# Design review: a nanobody against a VanZ family protein from Myxococcia

Target, the VanZ family protein: MSFAVPLSLRRQAGLYLVAATWMTALAVTLYPFRFELDVAAVSRIDWRVYYPRHNDRDLVLNLLMLMPLGAGWALWRSGRATITRIALEAAAIGVGTALLIESLQIFERVRFPQLADVWRNGVGCIFGAVVVAWLVSRVRAR

Starting nanobody (VHH), numbered sequentially along the chain: QVQLQESGGGLVQPGGSLRLSCAASGTIADSYALGWYRQAPGKERELVASIEVYRSPKYAESVEGRFTISRDNVKNTLYLQMNSLKPEDTAMYYCRDFDDNSWGQGTQVTVSS

Predicted structure:
């Protein structure tokens, strides 16, 4: 008996994981959803990419947040693209999702958009994609 | 309408410490973001420190390691502990509740040798 998940089920599970992660990330990062137009909102943007102190919890959570997005994308794309291509796609999706979130946070007075979140989410997304793409390649090689 | 009143300002020598308090007339327990601003004469008002419910507290680079923001939801009070004060910290300090965009009247901090 084969223990490999059928290709169509693997790809479907990948898409569900992408959608669920994407929706969860938006919900968590944009809660309480109090949007307003304010021309002075850009002053709340934190342009720093690195924080030497008091940011370890935020770093870890941001790295983890989009790992399942990358993993799900790799489940969808494995067998149809190289690991390198999957990683590049995951970088684009992870960075793009993070930029969307930070841009929407500009319109929430209770949120402080941070440039550092973008690279942290992007790295996490790439990591999730590469690990899963590698794991799938190991199963397929057998 | 939340009313905010700052206190704790004063004159202090360089290297000294002060603790600012911001008392609220209503509950701040439901506030998702609170912060301290300062405005020196002839300069624009700047964010000094903020506390967001689901994130680590944030500080301006100029005060990192010296200032600590905290909140006491039972007393409905926001605090700013200012240590190792420098003359450039001289300013009017304001607290802000970001949820309803309310500001206090300010408390003067003067650091002078």

All structures and binding effects here are computed, and no binder was made or tested.

1. The predicted outcome of R96S/F98N is a less stable complex. In CDR3, serine removes the like-charge approach of R96 to target R109 and makes no steady contact of its own. N98 still touches R109 but gives up the phenyl ring's packing on target V110 and F112, a hydrophobic loss that may outweigh any relief of repulsion. The starting nanobody remains the working design.

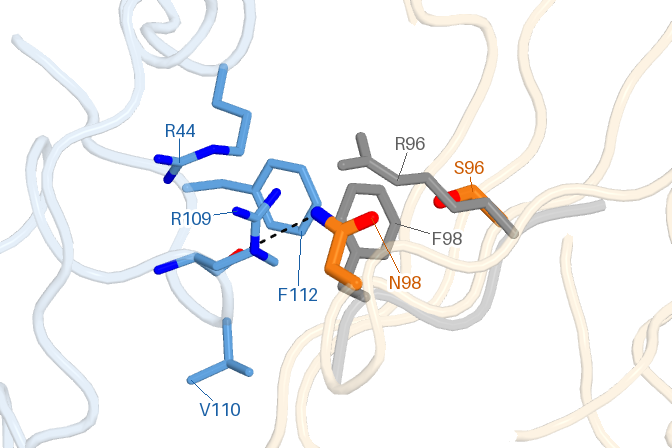
R96S/F98N beside target R44, R109, V110 and F112, with old side chains in gray, new ones in orange and target residues in blue. Throughout, dashed lines are the polar contacts of just the one model drawn; some don't hold up in repeat predictions, and the text doesn't count them.

2. Mutant Y32K/F98M gives a predicted loss of affinity and is dropped. In the working design, Y32 of CDR1 hydrogen-bonds to target Y31 and lies against P32, R34 and V110. Lysine would bring a positive charge near R34, while methionine replaces the flat ring at binder position 98 with a flexible chain. Either could hurt, but the mutant has no reliable pose to inspect.

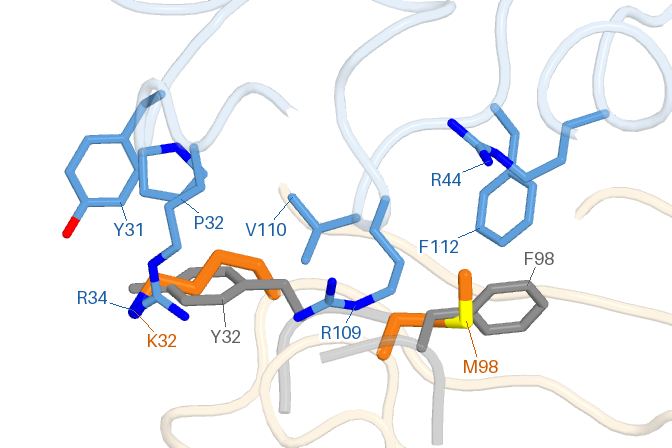
Y32K/F98M with target Y31, P32, R34, R109, V110 and F112.

3. What A33V/E52Q produces is weaker predicted binding, so neither substitution is kept. A33 in CDR1 sits against target V110 and F112, where a branched side chain may not fit. Glutamine removes the charge with which E52, in CDR2, pairs with target R111. The new complex is too uncertain to show which matters.

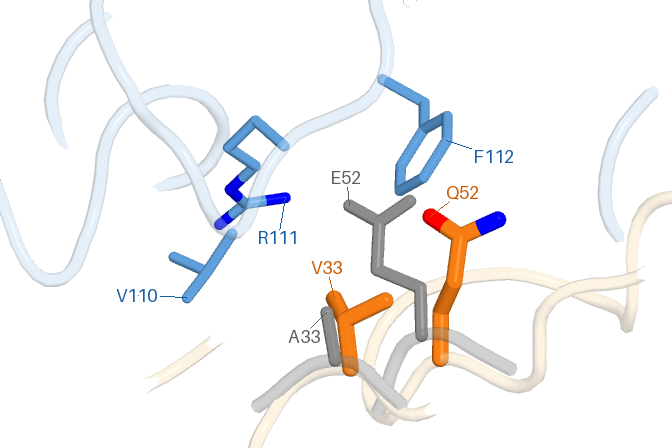
A33V/E52Q with target V110, R111 and F112.

4. Grafting R55H/N101W onto the working design greatly loosens its predicted grip, and the mutant is set aside. R55 in CDR2 forms salt bridges with target D58 and D117, which a shorter, mostly neutral histidine is unlikely to preserve. Tryptophan also adds bulk where N101 of CDR3 rests on target R109. With no dependable pose, both explanations are inferences.

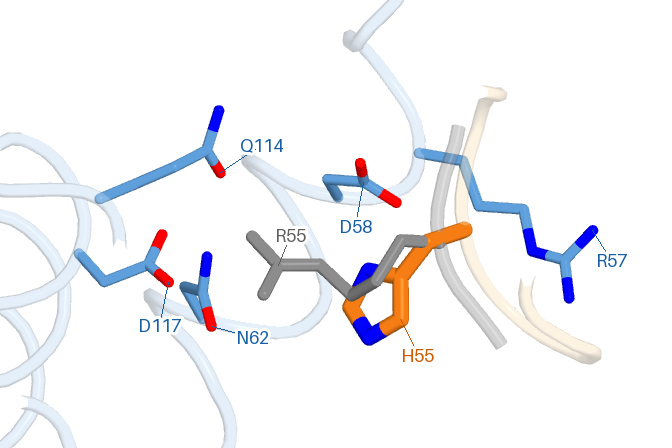
R55H with target D58, Q114 and D117.

5. P57I/F98V seems to diminish predicted affinity sharply and is discarded. P57 in CDR2 only grazes target H54, though its rigid ring may help shape the loop. Valine probably cannot span target R109, V110 and F112 as the binder's F98 does. The model cannot place this mutant with confidence.

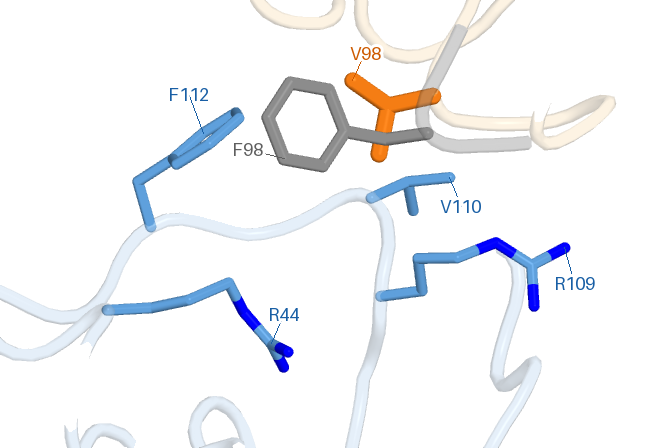
F98V with target R44, R109, V110 and F112.

6. The predicted outcome of R55N/S56G is a greatly destabilized complex, leaving the working design unchanged. Asparagine has neither the charge nor the reach of R55 for target D58 and D117, and glycine lacks the hydroxyl that S56 offers to D58. No trustworthy pose emerges. As in mutant 4, losing the arginine is a plausible cause, though it is not isolated.

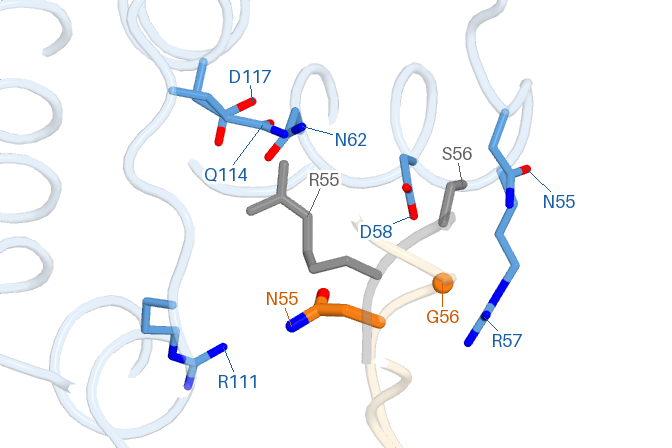
R55N/S56G with target N55, D58, Q114 and D117.

7. Mutant Y32M/D99Q brings a predicted gain in affinity and becomes the working design. M32 keeps the packing on target Y31, P32 and V110, without tyrosine's hydrogen bond or its contact with R34. In CDR3, Q99 gives up the salt bridge to target R34, retains the backbone hydrogen bond to R109 and adds packing on V110. Binder E52 and S56 also gain hydrogen bonds to the target backbone. Nonpolar contact around V110 may be worth more here than the polar contacts surrendered.

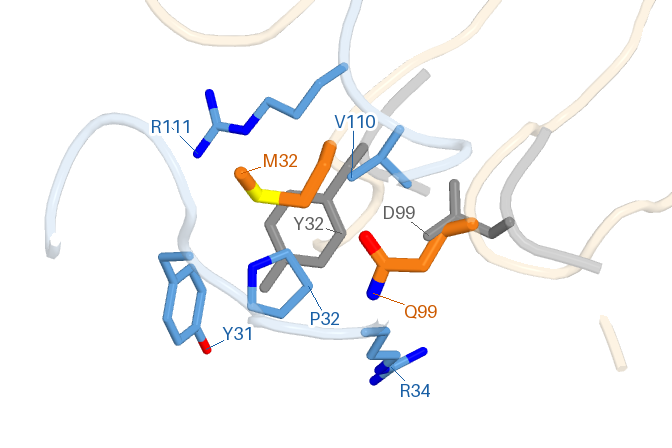
Y32M/D99Q with target Y31, P32, R34 and V110.

8. What A33W/S56Y produces is far weaker predicted binding, and it is not carried forward. Both substitutions put large rings in place of small, closely held residues: A33 against target V110 and F112, and S56 against target N55 and D58. Crowding is a reasonable guess, as the mutant has no convincing pose.

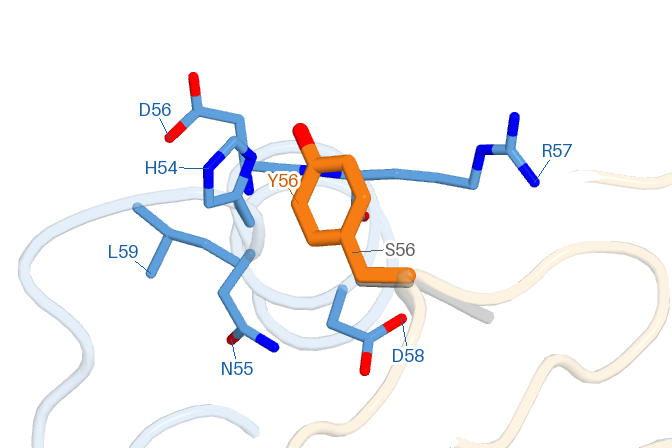
S56Y, laid onto the earlier design's pose, with target H54, N55 and D58.

9. Grafting E52N/D100K onto the working design improves its predicted grip, and both substitutions stay. N52 still packs on target F112 but loses the salt bridge to R111 and the hydrogen bond to the F112 backbone. K100 in CDR3 merely brushes target R109, where D100 had no steady contact. These local changes do not explain the gain. Framework residues Y37 and L47 now reach target S43, so a small shift in how the nanobody sits may contribute.

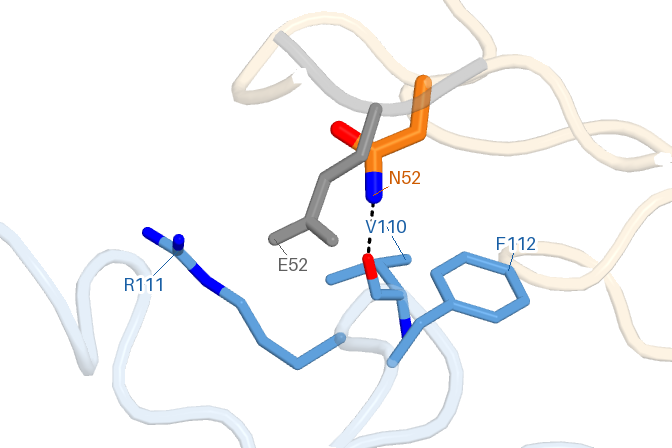
E52N with target V110, R111 and F112.

10. S56G/K58F seems to enhance predicted affinity and gives the next working design. G56 keeps the backbone hydrogen bond to target D58 while shedding serine's other contacts. F58, also in CDR2, packs on target D46 and lets go of Y51 and Q114, which lysine touched. The contacts offer no clear reason for the gain. Glycine is evidently acceptable at binder position 56, which points further toward R55N as the trouble in mutant 6.

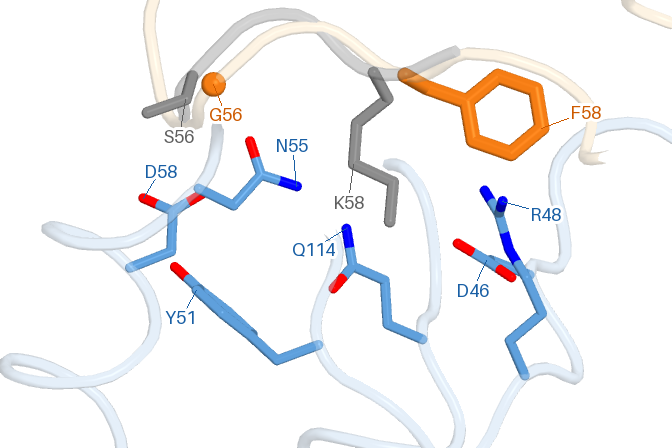
S56G/K58F with target D46, Y51, N55, D58 and Q114.

11. The predicted outcome of Y54F/Q99Y is a more stable complex, and the pair joins the working design. In CDR2, F54 trades a hydrogen bond to the backbone of target Y31 for packing on that residue, while staying against V110 and R111. Y99 retains glutamine's contacts and also packs on and hydrogen-bonds to target R34. Elsewhere, binder M32 regains contact with target Y31, and binder Y59 bonds through its backbone to target Y51. Aromatic rings suit both nonpolar surfaces and arginine's flat end group, which may explain the joint gain.

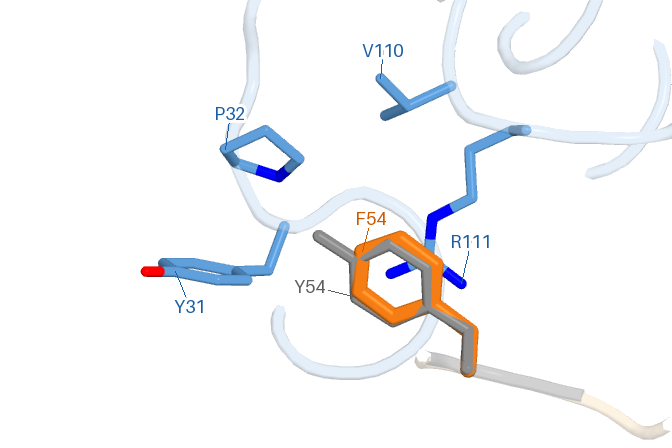
Y54F with target Y31, P32, V110 and R111.

12. Mutant G56T/F98L shows a large predicted loss of affinity and is dropped. Threonine puts a branched side chain where G56 lies close to target D58. Leucine is hydrophobic but lacks the broad face that F98 now presents to target R44, R109, V110 and F112. The pose is unresolved, so either substitution could be responsible.

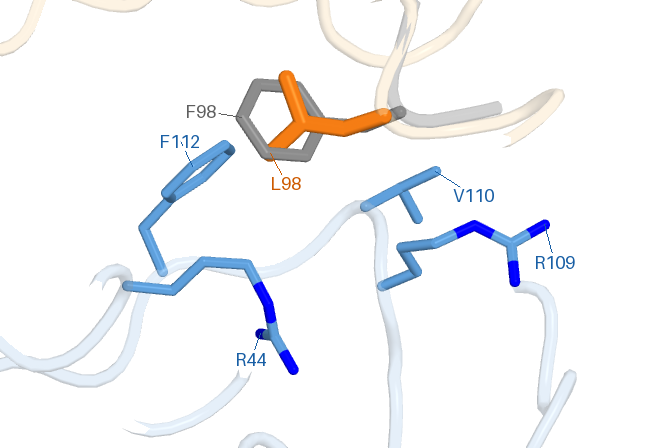
F98L, laid onto the earlier design's pose, with target R44, R109, V110 and F112.

13. What P57L/N101R produces is much weaker predicted binding, so the working design stands. Like proline, L57 makes only glancing contact. R101 gains a salt bridge to target E36 but brings its positive charge close to target R109, and binder Y37 and L47 lose their hold on target S43. Repulsion or a reshaped CDR2 may cost more than the new salt bridge returns.

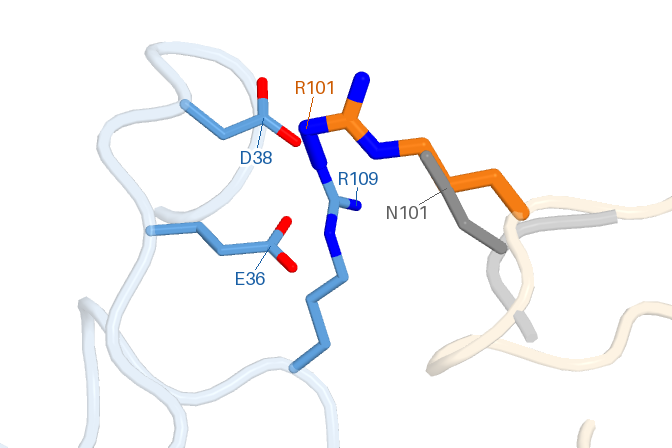
N101R with target E36, D38 and R109.

14. Grafting S31L/F58Y onto the working design markedly loosens its predicted grip, and neither substitution is retained. Binder position 31, in CDR1, has no steady contact before or after, and Y58 packs on target D46 as F58 does. Packing slips elsewhere, between binder M32, Y37 and R55 and target Y31, S43 and D58, respectively. The contacts at the substituted sites do not account for so large a loss.

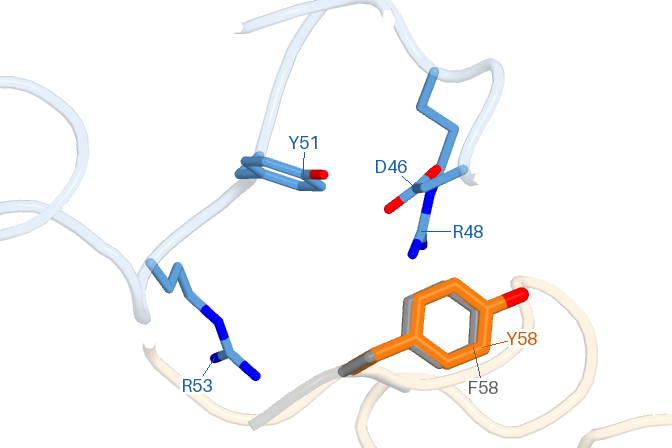
F58Y with target D46, R48, Y51 and R53.

15. S50R/F98E seems to diminish predicted affinity severely and is discarded. R50 in CDR2 still touches target F112 but comes close to the like charge of target R44. E98 keeps only the backbone hydrogen bond to target R109, losing the ring's packing without forming a salt bridge to the nearby arginines. Binder M32 and A33 also lose contact with target V110 and F112, respectively. Putting charges around this hydrophobic patch probably disrupts it.

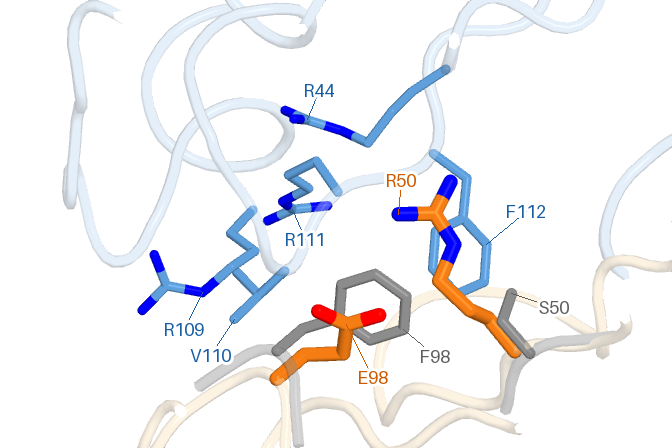
S50R/F98E with target R44, R109, V110 and F112.

The best design is mutant 11, which carries Y32M/E52N/Y54F/S56G/K58F/D99Y/D100K relative to the start. It is predicted to bind far better than the starting nanobody, with a confidently modelled interface.

Final sequence: QVQLQESGGGLVQPGGSLRLSCAASGTIADSMALGWYRQAPGKERELVASINVFRGPFYAESVEGRFTISRDNVKNTLYLQMNSLKPEDTAMYYCRDFYKNSWGQGTQVTVSS

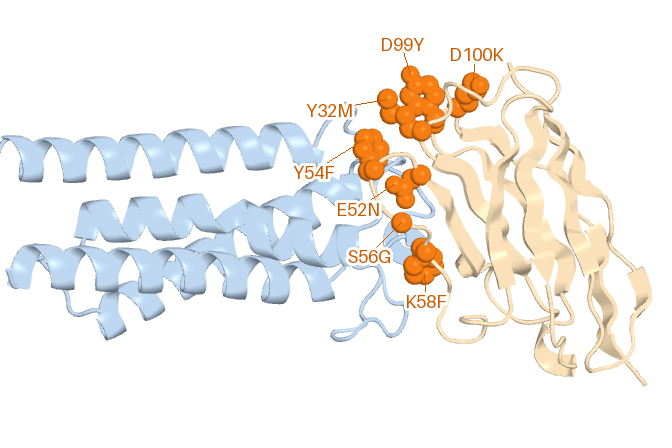
The whole final complex, with the target in pale blue, the binder in pale orange and the side chains that differ from the start as orange spheres.

The predictions favor hydrophobic and aromatic cover for the target loop from R109 to F112 and for nearby Y31, P32 and R34. The binder supplies it through M32, F54, F98 and Y99, with small A33, S50 and N52 against target F112. They also favor binder R55 facing target D58 and D117, next to a glycine or serine at position 56 whose backbone bonds to D58. Binder F58 on target D46, Y59 on R48 and Y51, and Y37 and L47 on S43 extend the interface. The original salt bridges to target R34 and R111 appear dispensable.

The predictions argue against replacing binder F98, R55 or P57, enlarging positions 33 or 56, and adding arginine near target R44 or R109. Every mutant pairs two substitutions, so these preferences are inferred, with the most repeated support for keeping F98.